The target was a bacterial DUF1902 domain-containing protein.

Target sequence: MKKTINFTISKDNIYYFAVCTDFPIVTQAKTLDELAYNIKEATELHFDGENLTELGLSSNPRIRVSLLIQ

Starting minibinder sequence: NDDDKLFKISYEFSEKRDGDKITQALTINATDKKTGKVIRLVLELTASLKGGEKEKEKRERRERQFERFKENPEKIAFLVAKQLLSQ

This is the structural model for those sequences.
Amino acid sequence: MKKTINFTISKDNIYYFAVCTDFPIVTQAKTLDELAYNIKEATELHFDGENLTELGLSSNPRIRVSLLIQ
Amino acid sequence: NDDDKLFKISYEFSEKRDGDKITQALTINATDKKTGKVIRLVLELTASLKGGEKEKEKRERRERQFERFKENPEKIAFLVAKQLLSQ
Repeated sequence: MKKTINFTISKDNIYYFAVCTDFPIVTQAKTLDELAYNIKEATELHFDGENLTELGLSSNPRIRVSLLIQ
Repeated sequence: NDDDKLFKISYEFSEKRDGDKITQALTINATDKKTGKVIRLVLELTASLKGGEKEKEKRERRERQFERFKENPEKIAFLVAKQLLSQ
């Protein structure tokens, strides 16, 4: 049972992109502040009306974000 | 472009209404150029056309998320395909 929902962030010239590792959730934004908001929104939309336990999640999972800095 | 070297990608936007619900979807087909393996993924968001203010807000949030897909559909498709193959 997963207690976290994990996103990996990448960036091109214009956008930051966030892709979830375990579920088909993806979003983007031009700033990290907008990206954080969009990650929360996209996650809430994905799981709206769903039974989290049936999806293998704990009842109140945390969002974890990994950023690759080069 | 490393994206072009790894996958052959196509995508399609679609919309379906089922009673009071509307589903917007982005269908992604990716072929791994090395192995020929085909991956199909559907990113879909469903909204209710009925309800009060709370349901209207949910519908607007879903529409915003789907519009973000439309801003960069090729990059979105690549990133999702890459994530699926790295698991």

All structures and outcomes described here were computational predictions, not laboratory measurements.

The first variant carried N72L, and predicted binding moved downward. In the parent, meaning the best design so far, N72 sat in the loop between binder helices 2 and 3, against target Y15 and F17. With leucine, the binder could not be placed reliably on the target, so there were no new contacts to compare. Asparagine adopts turn geometries that leucine tolerates poorly, so it may have helped shape the loop.

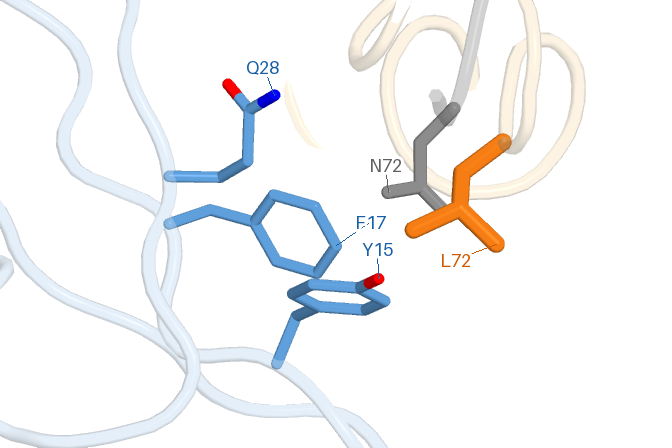
N72L beside target Y15, F17 and Q28, with the old side chain in gray, the new one in orange and target residues in blue. In every panel, a dashed line is a polar contact in that particular model; the description keeps to bonds found in a majority of the models.

As for L45F with F69G, the binder was predicted to bind worse. Binder L45, on strand 3, had touched the target's own L45, while F69, on helix 2, had rested against target V26. The variant had no dependable binding pose. Glycine removed an aromatic ring and may have loosened the helix, but the effects of the two substitutions could not be separated.

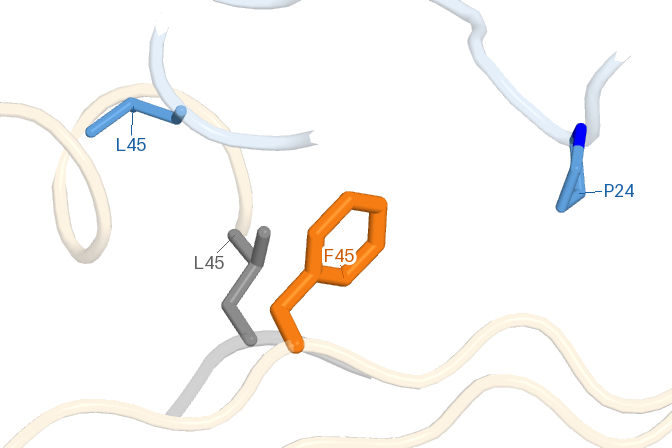
Binder substitution L45F with target P24 and L45.

With L45I, modelled binding stayed about level with the parent. Isoleucine made no lasting contact with the target, and the salt bridge from binder K58 to target D48 also disappeared. Neither that bridge nor the old leucine contact seemed essential. The starting design remained the parent.

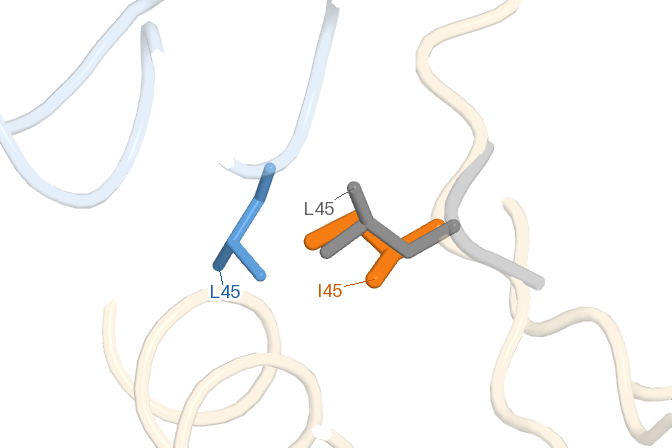
Binder substitution L45I with target L45.

What F69Y and L84R together did to predicted binding was strengthen it greatly. Tyrosine kept the ring against target V26 and added a hydrogen bond to that residue's backbone. On helix 3, where L84 had made no consistent contact, arginine hydrogen-bonded to the backbone of target C20 and F23. Nearby, binder L43 gained contacts with target I25 and V26, and Q83 bonded to the backbone of target V19, while binder L79 and V80 lost their respective contacts with V19 and V26.

Both new side chains plausibly helped by satisfying exposed backbone groups on the target, though neither was tested alone. This variant became the parent.

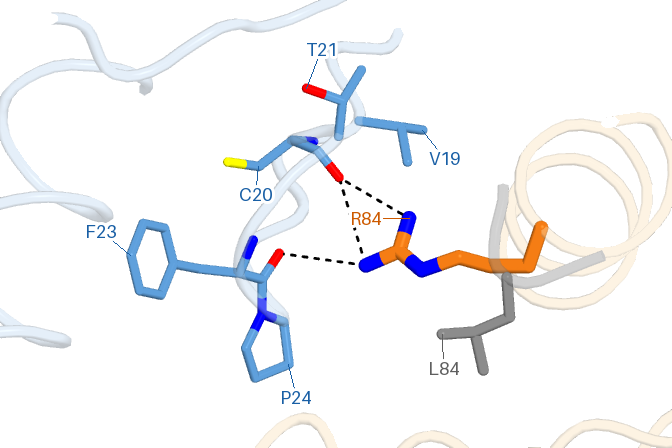
L84R with target V19, C20, T21, F23 and P24.

For L41E, on binder strand 3, the direction of computed binding was upward. Glutamate lay against target P24, as leucine had. Binder Q87 picked up packing and a backbone hydrogen bond at target T21, whereas L43 lost target I25, and Q83 lost its bond to target V19 and its packing against T21. This exchange did not clearly explain the gain, although a partly exposed site might suit a side chain with a carbon stem and a charged tip. L41E was carried forward.

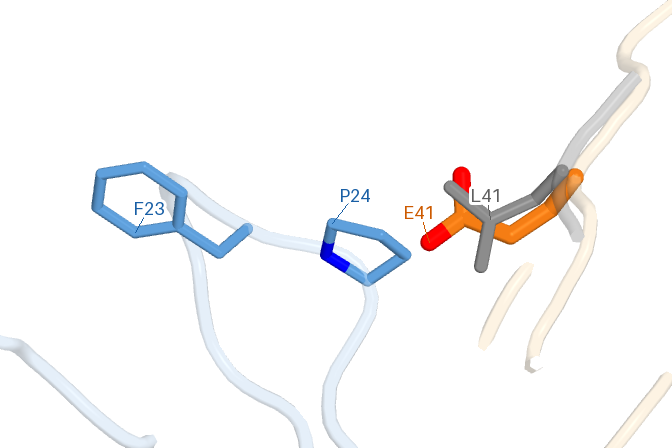
Binder substitution L41E with target F23 and P24.

As for Q87N, the binder was expected to bind about as well as before. At the binder's C-terminus, the shorter amide kept the hydrogen bond to the backbone of target T21 but no longer packed against that residue. Binder Q83 took up packing there, which may have compensated. The parent kept Q87.

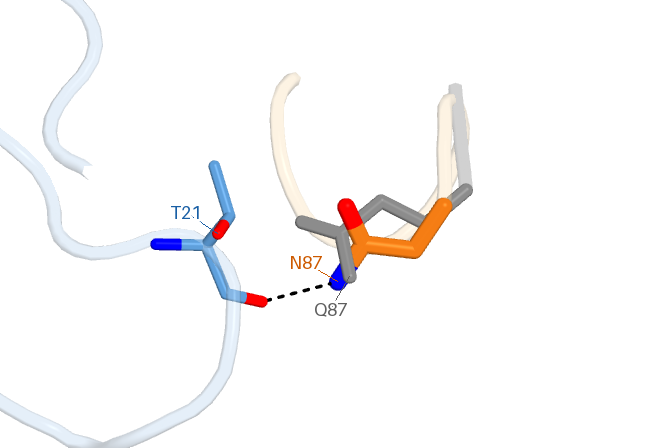
Q87N with target T21.

The next variant combined E41V and R64H; relative to the parent, predicted binding deteriorated sharply. Valine at binder position 41 only grazed target P24. On helix 2, histidine, shorter than arginine and usually uncharged, lost the salt bridge to target E41. Contacts from binder N72 to target Q28, Q83 to target T8 and Q87 to the target T21 backbone also went. Either substitution could have caused the decline, and neither was kept.

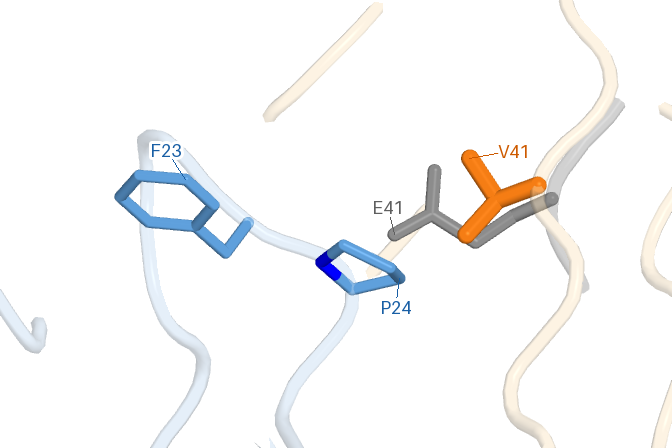
Binder substitution E41V with target F23 and P24.

What L43W did to modelled binding was weaken it severely. From strand 3, tryptophan touched the same target residues as leucine, P24 and V26. However, binder E41 came away from P24, and Q87 came away from target T21. The bulky ring may have propped the surfaces apart, which would explain why more hydrophobic area did not help at a hydrophobic site.

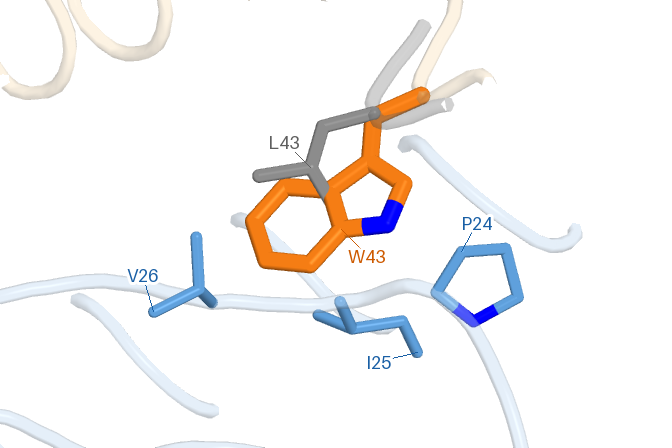
L43W with target P24, I25 and V26.

With R62Y, on helix 2, predicted binding went down. Arginine had only brushed target L45 in the parent, and tyrosine packed against it more fully. Binder Q83 regained its bond to the target V19 backbone, while Q87 lost its hold on target T21. The closer local contact did not account for the decline; possibly a positive charge was useful near target D48, which R62 had paired with in the starting design.

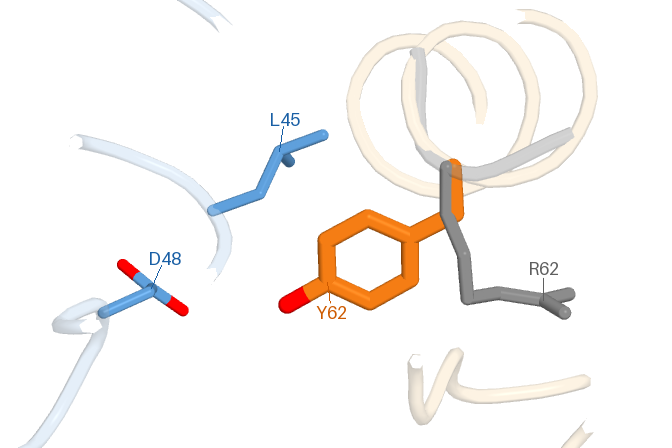
R62Y with target L45 and D48.

As for L43I with Q65G, the binder ended up far worse in predicted binding. Isoleucine kept the contact with target V26 but lost P24. On helix 2, glycine removed both hydrogen bonds made by Q65, to the target V26 backbone and to T27. Along the same helix, R64 lost its salt bridge to target E41, and R68 lost its contacts with target N38. That spread suggested a disturbed helix, although the share due to each substitution was unknown.

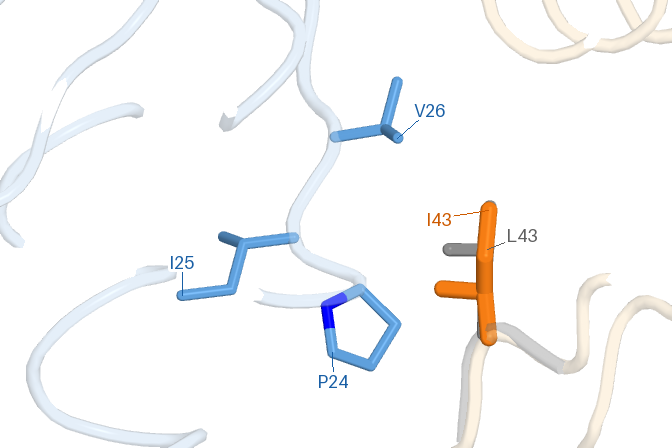
L43I with target P24, I25 and V26.

When R61M and E71L were introduced together, computed binding persisted essentially unchanged. Methionine preserved the packing against target E41 and L45 but gave up arginine's salt bridges to target E41 and E44. At the end of helix 2, leucine only skimmed target Y15 and Q28, with which E71 had formed hydrogen bonds. Binder Q83 also lost its bond to target T8, and Q87 its contacts with target T21. These interactions may have been dispensable, or one substitution may have offset the other. The parent stayed as it was.

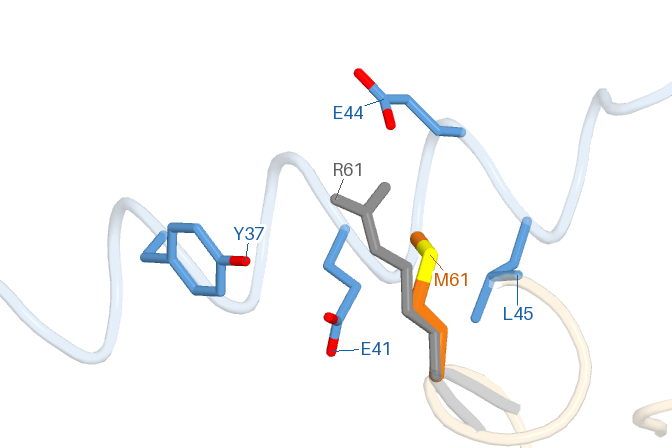
R61M with target Y37, E41, E44 and L45.

The effect of R61S was to strengthen predicted binding. Serine also gave up both salt bridges, yet it stayed against target E41 and L45 and formed a hydrogen bond to that glutamate. Exposed salt bridges often yield little once the costs of shedding water and immobilizing a long side chain are paid, and a small residue may have let helix 2 sit more comfortably. This variant became the parent.

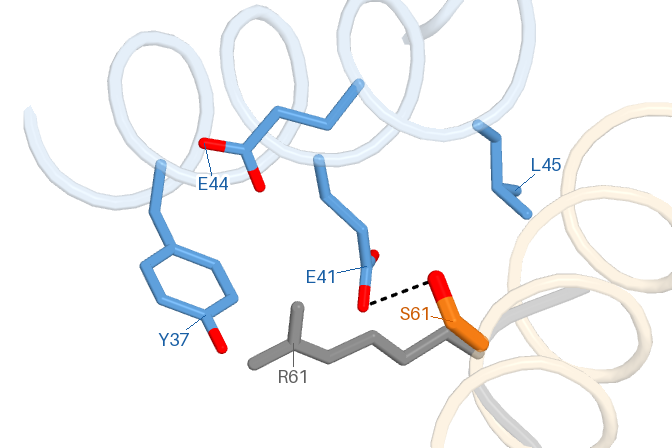
R61S with target Y37, E41, E44 and L45.

For S61A, modelled binding showed no clear shift in either direction. Alanine retained the packing against target E41 and L45 without the hydrogen bond, and binder R62 formed a salt bridge with target D48. Removing only the hydroxyl was informative, because it suggested that serine's advantage over arginine came mainly from its small size. S61 was retained.

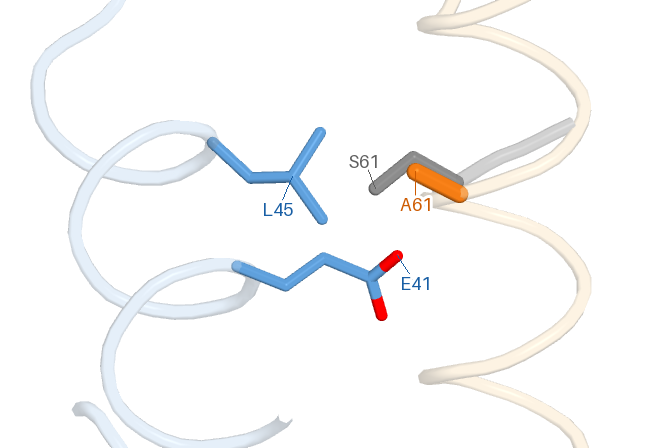
S61A with target E41 and L45.

As for L79Q, on helix 3, the binder was predicted to bind less well. Glutamine still touched target F17 and added a hydrogen bond to target S10. Binder K75 gained a salt bridge to target D12, and Y69 recovered a bond to the target V26 backbone that had lapsed in the parent. Against this, binder N72 lost target F17 and Q28, and Q87 lost its bond to target T21. Leucine probably covered the aromatic ring of F17 in a way that the added polar contacts could not replace.

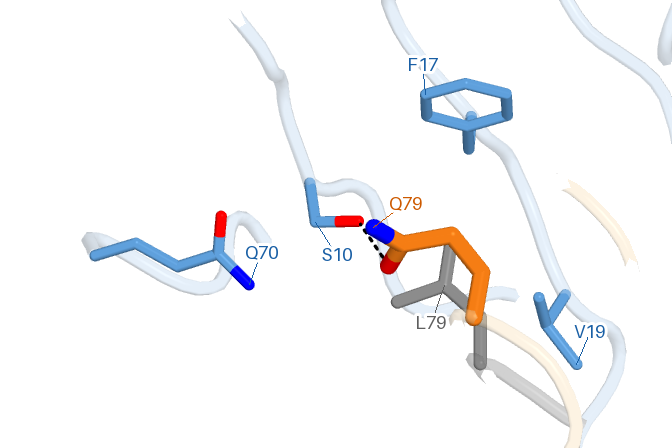
L79Q with target S10, F17, V19 and Q70.

After K75E, also on helix 3, expected binding remained close to that of the parent. Glutamate leaned on target F17 as lysine had, while placing a negative charge near target D12. Tolerance of this reversal suggested that the carbon stem mattered more than the tip, whose charge may have been screened by water. The substitution was not carried forward.

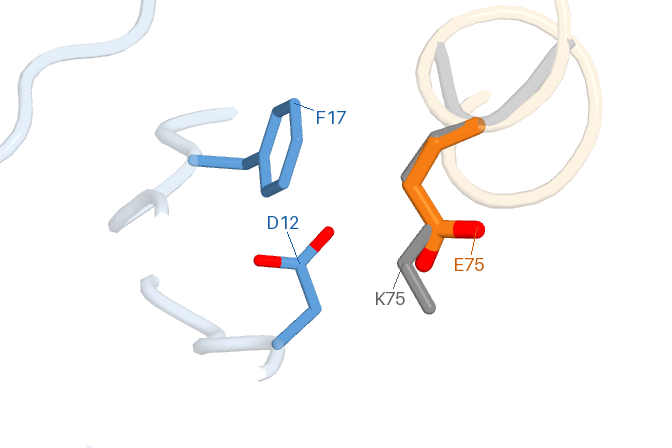
K75E with target D12 and F17.

What Q65H did to predicted binding was weaken it greatly. Histidine kept the hydrogen bond to the target V26 backbone but exchanged the bond to T27 for packing against target T27, A42 and L45. Binder Y69 and Q83 gained bonds to the target backbone, while Q87 lost target T21. The added contacts did not rescue the variant. Most likely, the rigid ring could not reproduce the geometry with which glutamine's amide served two partners at once.

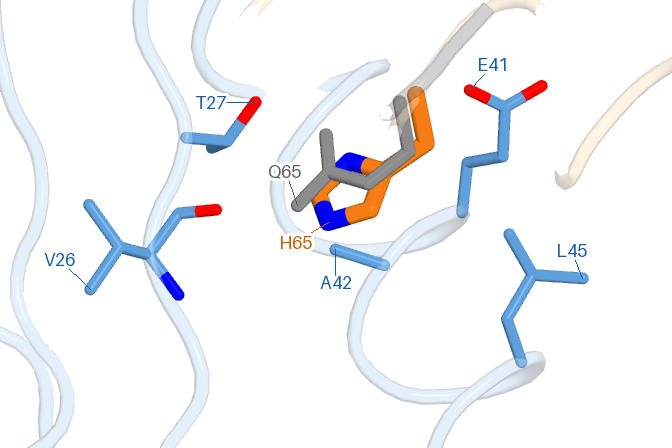
Q65H with target V26, T27, E41, A42 and L45.

The best design overall was the variant that introduced R61S. It carried L41E, R61S, F69Y and L84R, and it was predicted to bind far better than the starting design.

Final sequence: NDDDKLFKISYEFSEKRDGDKITQALTINATDKKTGKVIREVLELTASLKGGEKEKEKRESRERQFERYKENPEKIAFLVAKQRLSQ

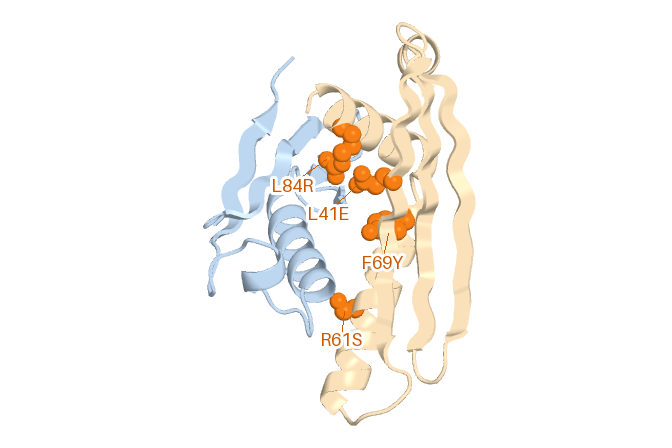
The whole final complex, with the target in pale blue, the binder in pale orange and the side chains that differ from the start as orange spheres.

Taken together, the predictions favored a binder that hydrogen-bonded to the target's backbone from C20 to Q28 while covering the nonpolar side chains of target F17, P24 and V26. On the polar side, the clearest preference was for glutamine at binder position 65. Y69 and R84 were favored as a pair, with the arginine's backbone bonds persisting in the final model. Binder R64 and R68 paired with target E41, and R68 also reached target Q28 and N38, although R64 was never changed alone and R68 was never changed at all.

For packing, the predictions favored leucine at binder positions 43 and 79, beside the untested I76. They also preferred glutamate to leucine at binder position 41, asparagine at 72, arginine at 62 and a small residue, serine or alanine, at 61. Binder positions 45, 75 and 87 tolerated the single substitutions tried. The changes to avoid were a bulky ring at 43, histidine at 65, tyrosine at 62, leucine at 72 and glutamine at 79, and both variants that put glycine into helix 2 also fared poorly. Against this target, predicted binding appeared to depend more on each side chain's size and geometry than on simply adding contacts.